# Side-chain edits in a minibinder against an Acidobacteriota ester cyclase

A loop methionine lay in the middle of the site examined on the target, an ester cyclase from unclassified Acidobacteriota. Around it were a pair of helical arginines, an asparagine-bearing loop and a largely hydrophobic stretch near the C-terminus.

The target sequence, possibly one domain of the protein, was: MLDSVTRRRRTILMSAENKAIVRRLYGEVWNGRRLEIVNEIISPSHALHDNNTPGSSIGPEHYKRTVTRFLTGFPDLRFSIEDVVAEEEKLAVSWNFSGTHKGKYMGISATNTKVSVDGITIHHIVNGKIMDSYVSWDALGMMQQLGAVPATGKAKDASAP

The starting minibinder, 63 residues long, was: VTADDLRFYIAFIRRFIRNYLNDPDPGDDDREDYETYVHLLAKTQKALVRRVALDRARRRLGL

The predicted pose of the binder on its target:
Amino acid sequence: MLDSVTRRRRTILMSAENKAIVRRLYGEVWNGRRLEIVNEIISPSHALHDNNTPGSSIGPEHYKRTVTRFLTGFPDLRFSIEDVVAEEEKLAVSWNFSGTHKGKYMGISATNTKVSVDGITIHHIVNGKIMDSYVSWDALGMMQQLGAVPATGKAKDASAP
Amino acid sequence: VTADDLRFYIAFIRRFIRNYLNDPDPGDDDREDYETYVHLLAKTQKALVRRVALDRARRRLGL
């Protein structure tokens, strides 16, 4: 049986290792466009839960498609990690997503508008693999910036019928 | 975010959904967007109901 000191040391080392995996996800995959890294750090059974979509999306191939869809809309996208809080196998990441709307995204043709959106993701990491991720982010705010929702006080005529 | 902002978004979402359902050969991206917009439609309709109720309460209180 491990004593409490040995368990605490393992927990500290696990948190440091898990923080490094999360930094690879944002730094190498999202910011570095290195989609092959997804296969190294995302579990084959990974479940992506997003507060703006129903259910969950499974596996590394879906994760890569998600990255690619955002890159199509925002080729210059960048995640900025604002804070990381780790506890055991879970990491909460506070991030900012920024980019310029240069391609089609969610049915909206390029507007050339710069967007900036905050979010939080909780990753569950076991044996060096991200097993699931829970994303909460301001999708309505992004859609407002893209013009699918008029900015407050700058209403366009939506009565076009 | 005003009630009119939410009404604009609902109208946009409904247009996308209608166009998707009329497309005989939609792509995988369009299918994923459709599923997302069906979810967002319900969420945005609830937000509109709350926004309208809040606006009514504020008018009663002079805020």

Binder helix 1 laid Phe8, Tyr9 and Phe12 against the hydrophobic stretch. On helix 2, Asp29, Glu32 and Asp33 faced target Arg65 and Arg69, Tyr37 met target Met106, and His39, Leu40 and Lys43 followed the target loop from Asn51 to Pro54.

Each trial applied edits to the best design so far, called the template. Every structure and effect reported here came from computational prediction, and none was measured.

## Helix 2 and the neighbouring target loops

In trial 1, Tyr37Phe with Lys43Gln lowered predicted binding. In the template, Tyr37 had hydrogen-bonded to the backbone of target Met106 while resting against Met106 and Met143, and Lys43 had bonded to target Asn52 and the Asn51 backbone. Phenylalanine lacks the hydroxyl, and glutamine is shorter than lysine and uncharged, so either edit may have removed a polar anchor. The variant could not be placed reliably on the target and was dropped.

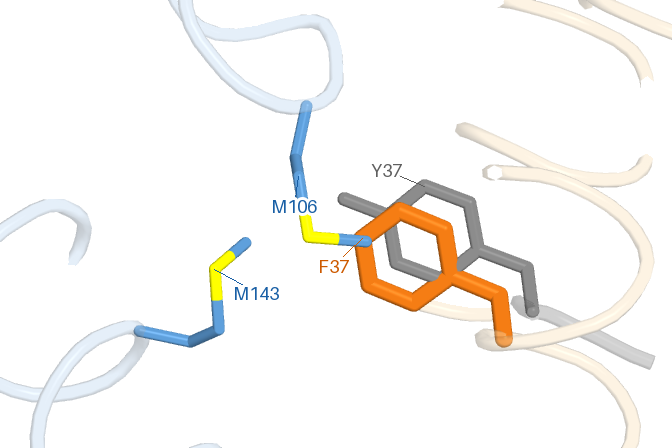
Tyr37Phe is shown beside target Met106 and Met143, with the old side chain gray, the new one orange and the target's residues blue. Here and below, any dashes link polar atoms that lie close in one sampled model; the description keeps to bonds found in a majority of the models.

In trial 2, predicted binding strength for the Glu35Arg variant seemed about level with the template, which was retained. Both side chains only grazed target Pro54, which probably explains why reversing the charge mattered so little. Binder His39 also lost its hydrogen bond to the target Asn51 backbone, without evident cost.

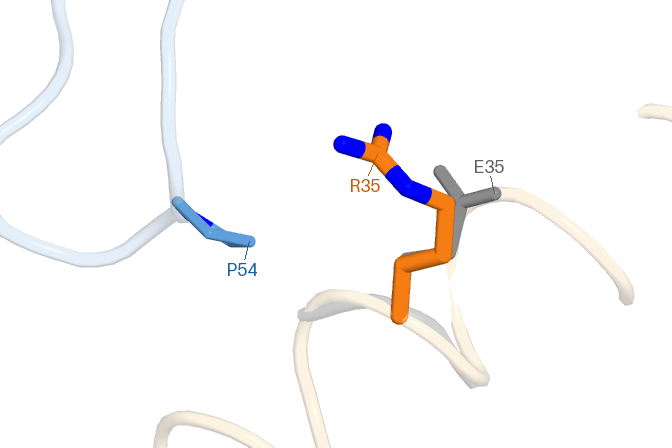
Glu35Arg is shown beside target Pro54.

In trial 3, Phe8Tyr, His39Tyr and Leu40Gln were predicted to leave the binder better able to bind the target. Tyr8 lay against target Ala148, Val149 and Pro150, where phenylalanine had met Pro150 and Ala158. Tyr39 kept the histidine's packing on target Asn52, Thr53 and Pro54, though not its bond to the Asn51 backbone, and Gln40 gained a hydrogen bond to the Asn52 backbone. No edit could be credited separately, and all three entered the template.

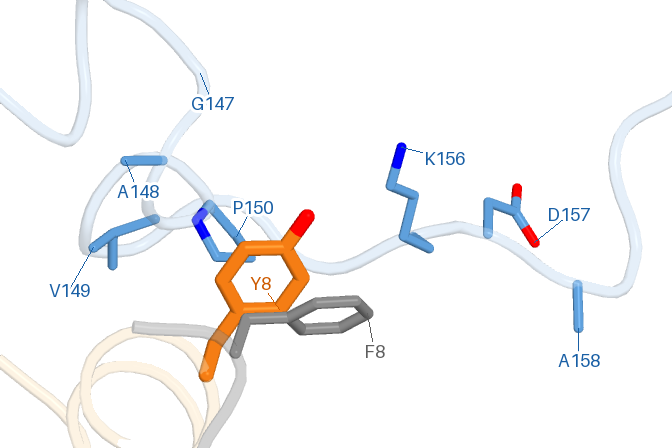
Phe8Tyr is shown with nearby target residues, including Ala148, Val149, Pro150 and Ala158.

## The acidic cluster and the helix 1 aromatics

In trial 4, Phe12Tyr, Asp29Glu and Glu32Ala reduced modelled binding and were discarded. Tyr12 preserved the contacts with target Ile108 and Ala148 and added Pro161. However, Glu29 lost the aspartate's salt bridge to target Arg69, Ala32 could not replace the glutamate's bridges to Arg65 and Arg69, and binder Thr36 left target Thr53. Weaker charge pairing was a plausible cause, although the new hydroxyl at position 12 may also have contributed.

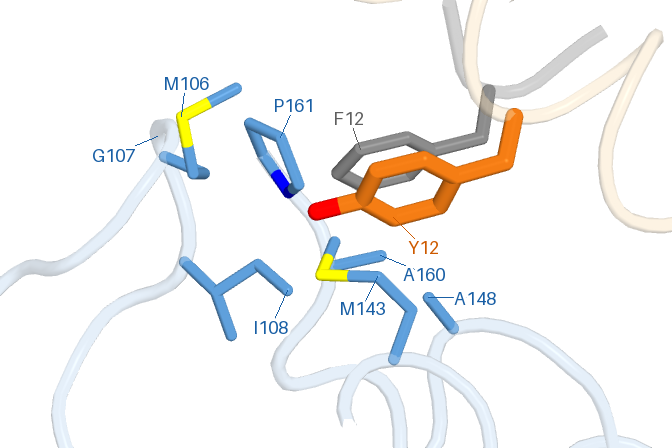
Phe12Tyr is shown among target residues including Ile108, Ala148 and Pro161.

In trial 5, computed binding strength with Phe12Leu, Phe16His and Asp30Trp seemed lower than for the template, which stayed unchanged. Leu12 reached target Ala148 but no longer Ile108, and position 16 shifted from target Gly107 to Ile108. Trp30 gave up a salt bridge to target Lys104 and found no stable partner, while binder Tyr8 slipped off target Ala148 and Val149. Thinner hydrophobic packing and the lost charge could both have mattered.

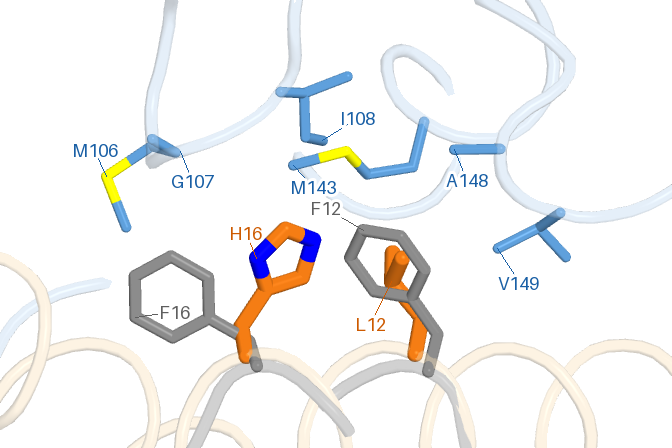
Phe12Leu and Phe16His are shown near target Gly107, Ile108, Met143 and Ala148.

In trial 6, Asp33Pro alone was predicted to leave the binder less able to bind, and it was not kept. Proline still touched target Met106 but could not form the aspartate's salt bridge to Arg69. Binder Asp29 lost its hold on that arginine too, and a new hydrogen bond from Gln40 to target Asn52 did not compensate. Because proline lacks a backbone amide hydrogen, it may have distorted helix 2 as well as removing a charge.

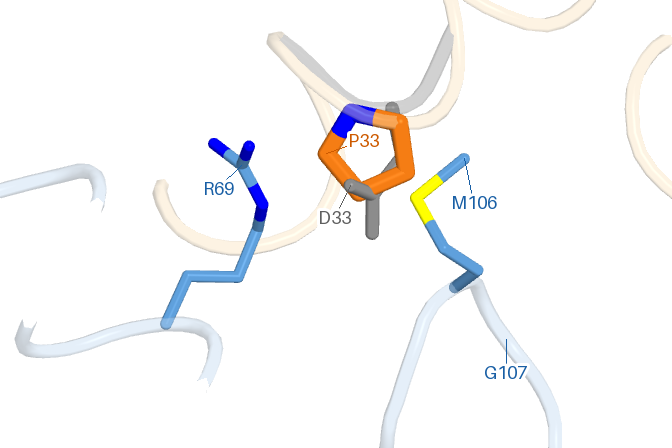
Asp33Pro is shown with target Arg69, Met106 and Gly107.

## The helix 2 tyrosines and the start of helix 1

In trial 7, Tyr37Leu with Tyr39Thr sharply lowered predicted binding and was rejected. Leucine could not supply the hydroxyl that Tyr37 had offered the target Met106 backbone, and threonine was probably too short to cover target Asn52, Thr53 and Pro54 as Tyr39 had. No dependable bound structure emerged, so these explanations rested on the template's contacts.

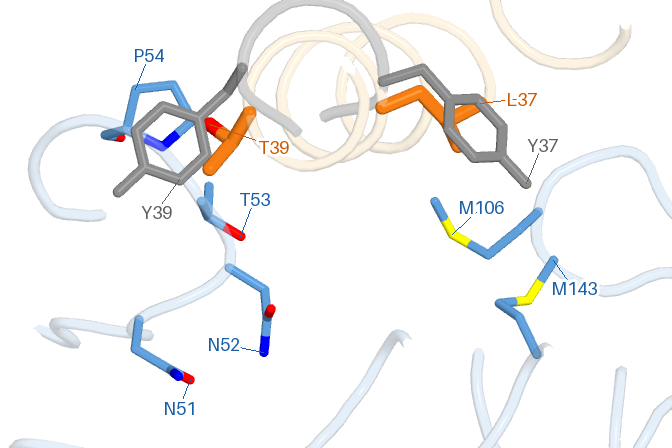
Tyr39Thr and Tyr37Leu are shown with target Asn51 to Pro54, Met106 and Met143.

In trial 8, modelled binding strength for Asp5Leu with Tyr39Ala appeared lower than for the template, and neither edit was adopted. Position 5 moved from target Val149 to Gln144. Ala39 retained only target Pro54, giving up Asn52 and Thr53, while binder Asp29 gained a salt bridge to target Arg65. Reduced coverage of the loop was a likely cause, but this trial alone could not separate the edits.

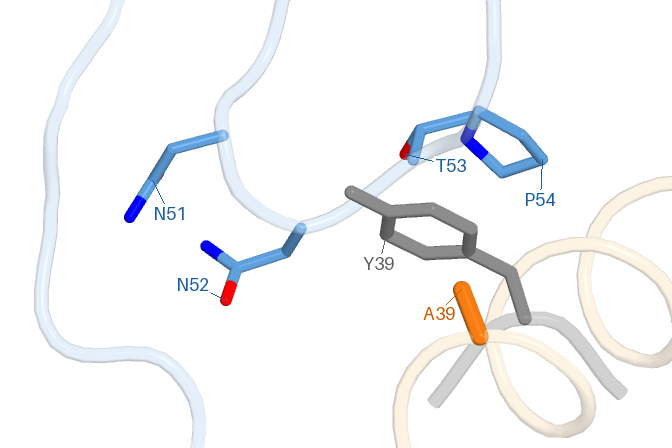
Tyr39Ala is shown against target Asn51, Asn52, Thr53 and Pro54.

In trial 9, Asp5Tyr, Tyr8Met and Asp33Leu were expected to leave the binder far less able to bind, and the template stood. Asp5 had touched target Val149, Tyr8 had covered Ala148 to Pro150, and Asp33 had paired with Arg69. Leucine removed that negative charge, as proline had earlier, but the added bulk at position 5 or the loss of the ring at position 8 could also have interfered. The variant's placement was too uncertain to tell.

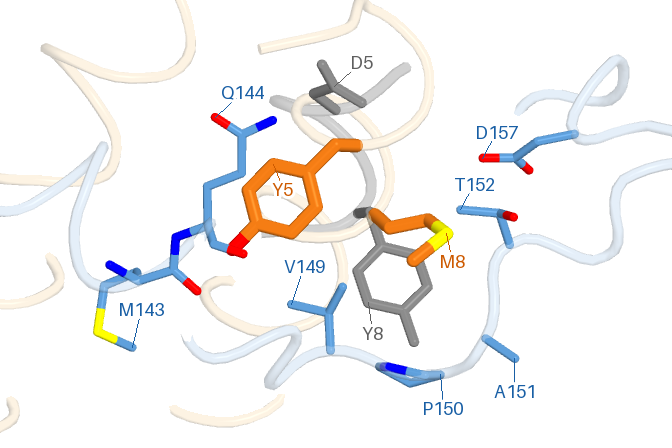
Tyr8Met and Asp5Tyr are shown near target Gln144, Val149, Pro150 and Thr152.

In trial 10, Tyr39Met by itself weakened predicted binding, so tyrosine remained. Methionine touched the same target residues, Asn52, Thr53 and Pro54, and the contacts therefore did not explain the difference. A flat, rigid ring may fit this loop better than a flexible chain.

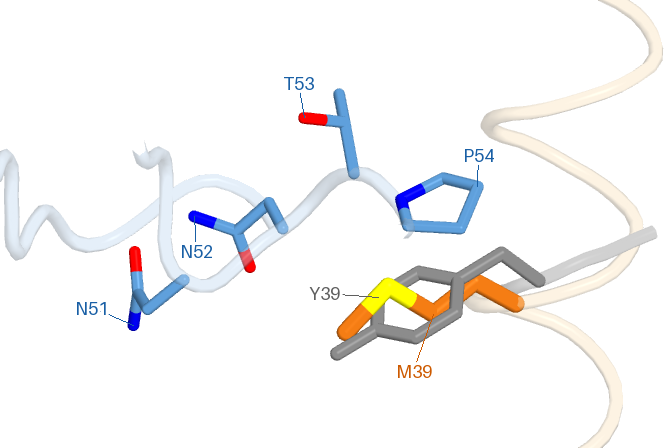
Tyr39Met is shown beside target Asn51 to Pro54.

In trial 11, computed binding strength with Tyr8Arg, Phe12Tyr and Tyr39Glu seemed far below that of the template, which was kept. The edits put charges where rings had rested on target Ala148 to Pro150 and Asn52 to Pro54, and added a hydroxyl near target Ile108. The cost of stripping water from such groups may have contributed, but no trustworthy complex was available to show their contacts.

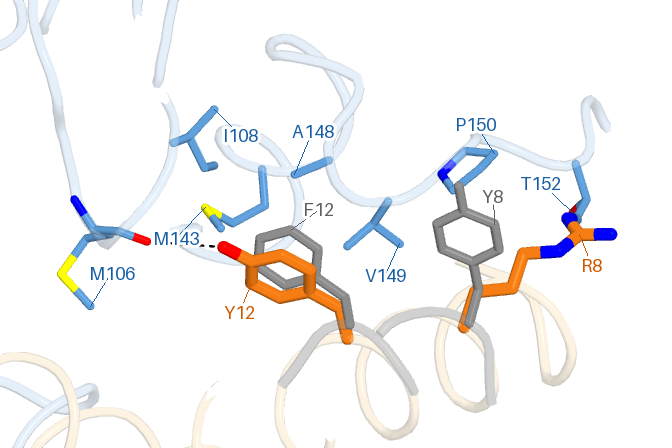
Phe12Tyr and Tyr8Arg are shown with target residues including Ile108, Ala148, Val149 and Pro150.

In trial 12, Asp33Gly with Tyr39Phe was predicted to leave the binder much less able to bind and was set aside. Glycine removed the side chain that had met target Arg69 and Met106, and it tends to destabilize helices. Phenylalanine preserved the ring that had faced target Asn52 to Pro54, losing only the hydroxyl. The glycine was the more drastic change chemically, but with paired edits and no settled binding position, its share remained unknown.

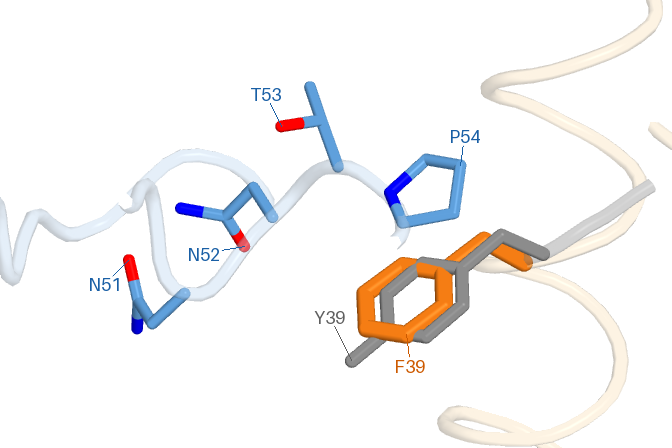
Tyr39Phe is shown next to target Asn51, Asn52, Thr53 and Pro54.

## Helix 1 and the target's C-terminal stretch

In trial 13, Asp5Leu alone kept predicted binding roughly steady and was not carried forward. Leucine maintained the contact with target Val149 and added Gln144, to no clear benefit. This neutral result pointed to Tyr39Ala as the main source of the decline in trial 8.

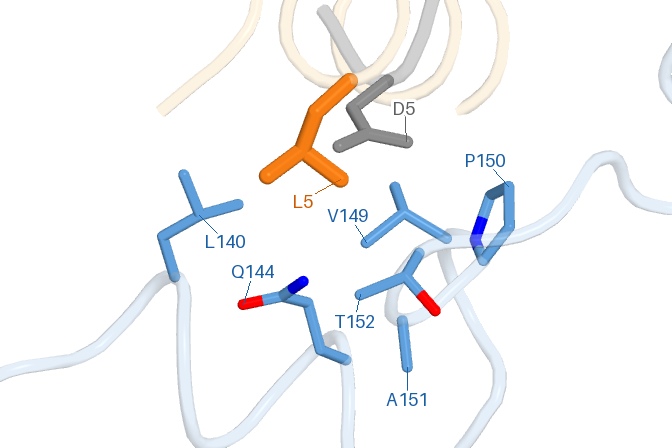
Asp5Leu is shown near target Leu140, Gln144, Val149 and Thr152.

In trial 14, modelled binding strength for the Tyr8Asn variant seemed higher than for the template. Asn8 kept target Pro150 but released Ala148 and Val149, while binder Asp5 gained hydrogen bonds to target Gln144 and to the side chain and backbone of Thr152. The smaller residue may have let the target loop settle against the start of helix 1. This apparently outweighed the loss of a backbone hydrogen bond between binder Asp29 and target Arg69, and of the contact between binder Thr36 and target Thr53. Asn8 joined the template.

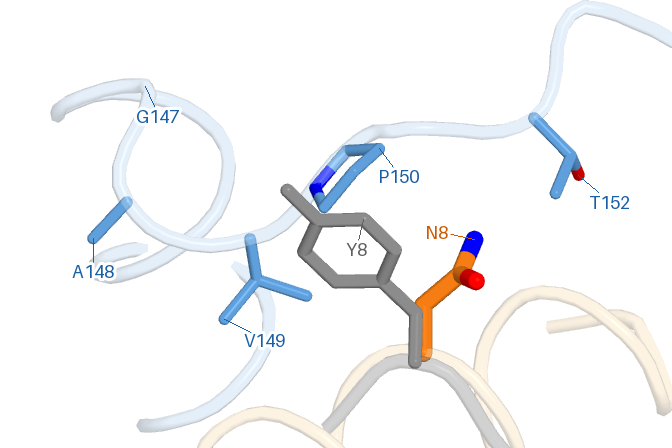
Tyr8Asn is shown with target Gly147 to Pro150 and Thr152.

## The middle of helix 2

In trial 15, Thr36Ile with Gln40Leu raised predicted binding. Thr36 had touched only target Met106, whereas Ile36 spanned Met106 and Thr53. Leu40 restored the starting residue, keeping contact with target Asn52 while giving up the glutamine's bond to its backbone. A more continuous nonpolar face between the target loops may have helped, although neither edit was tested alone. Both were carried forward.

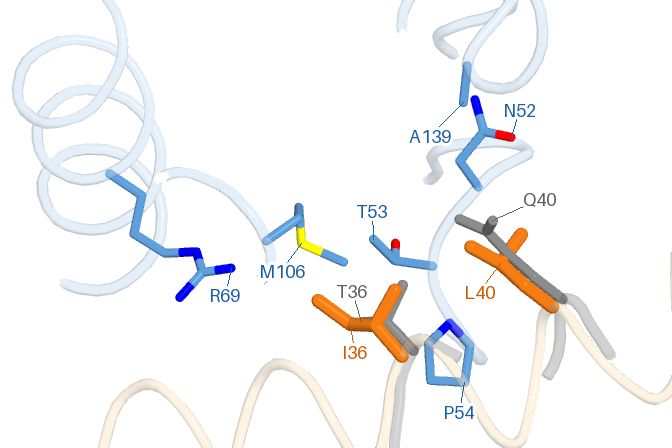
Thr36Ile and Gln40Leu are shown among target residues including Asn52, Thr53 and Met106.

## Polar and aromatic contacts across both helices

In trial 16, Asp5Asn, Arg15Tyr and Tyr37Leu were expected to leave the binder far less able to bind and were discarded. Asp5 had hydrogen-bonded to target Gln144, Thr152 and Gly153, whereas Arg15 had merely brushed Ala148. Asparagine swaps an acceptor oxygen for a donor group and may have upset that network, and leucine again removed the hydroxyl directed at the target Met106 backbone. The new contacts could not be modelled with confidence.

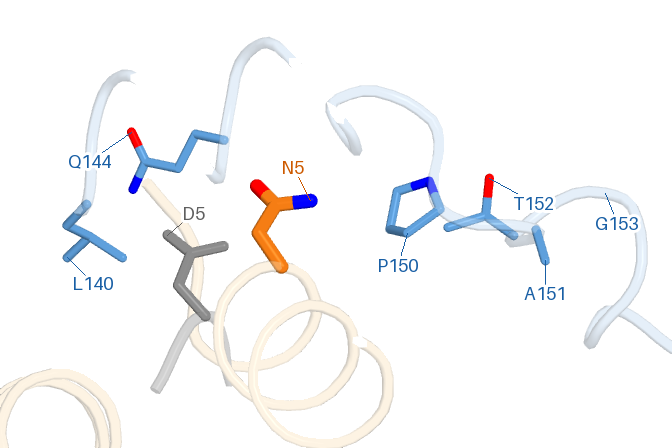
Asp5Asn is shown near target Gln144, Thr152 and Gly153.

In trial 17, predicted binding strength with Asp5Glu, Glu35Asp and Tyr37His seemed far lower than for the template, which was retained. The longer Glu5 rested on target Ala151 and Thr152 without the aspartate's hydrogen bonds, and Asp35 remained at the fringe near Pro54. His37 still touched target Met106 but lost both the backbone bond and the contact with Met143. Binder Asp33 also lost a bond to the target Gly107 backbone. Positions 5 and 37 thus appeared sensitive to side-chain reach, though their effects were not separated.

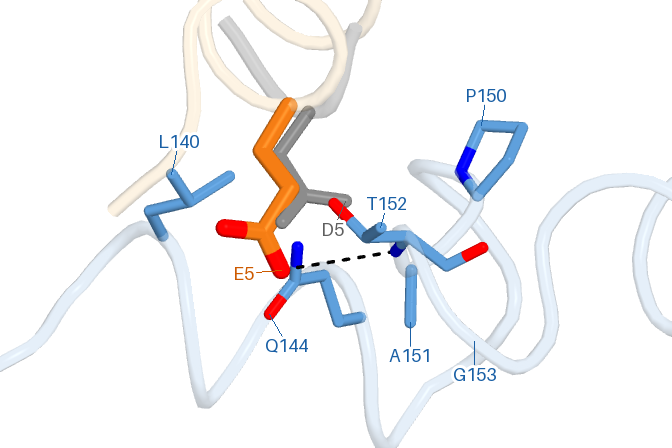
Asp5Glu is shown beside target Gln144, Ala151, Thr152 and Gly153.

In trial 18, Phe12Asp, Glu32Asp and Lys43Leu greatly lowered computed binding and were rejected. Asp12 put a charge where phenylalanine had nestled among target Ile108, Met143, Ala148 and Val149. Asp32 shortened the acid that had bridged target Arg65 and Arg69, and Leu43 lacked the amine that had bonded to the Asn51 backbone. Any of these could have been costly, and no reliable bound arrangement was found.

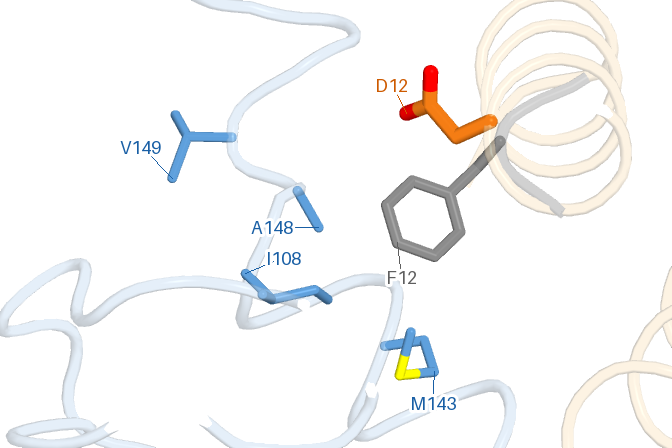
Phe12Asp is shown with target Ile108, Met143, Ala148 and Val149.

## The whole interface

The best design came from trial 15 and differed from the start by Phe8Asn, Thr36Ile and His39Tyr. It was predicted to bind far better than the starting design, and its interface was modelled with confidence.

Its sequence was: VTADDLRNYIAFIRRFIRNYLNDPDPGDDDREDYEIYVYLLAKTQKALVRRVALDRARRRLGL

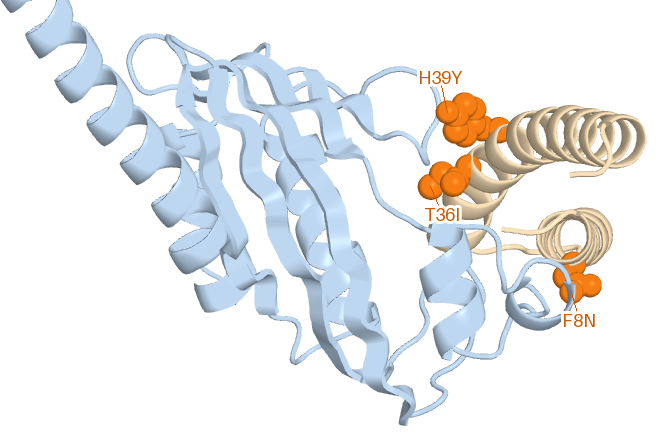
The final complex is shown with the target pale blue, the binder pale orange and the side chains that differ from the start as orange spheres.

On binder helix 2, the predictions favored acids at positions 29, 30, 32 and 33, facing target Arg65, Arg69 and Lys104. They also favored Tyr37, whose ring lay against target Met106 and Met143 while its hydroxyl reached the Met106 backbone. Along the target's Asn51 to Pro54 loop, the preferred set was nonpolar Ile36 and Leu40, aromatic Tyr39 and the hydrogen-bond donor Lys43.

On helix 1, they favored a nonpolar ring at position 12 for the patch around target Ile108 and Ala148, flanked by Tyr9 and Phe16. The small, polar Asn8 did better than tyrosine, apparently by letting Asp5 hydrogen-bond to target Gln144 and Thr152.

Single edits directly supported Asn8, Asp33 and Tyr39, while the other preferences were inferred from contacts and combined edits. Overall, the predictions argued against removing the acids opposite the arginines, placing proline or glycine at position 33, replacing either interface tyrosine of helix 2, or introducing charge against the hydrophobic patch.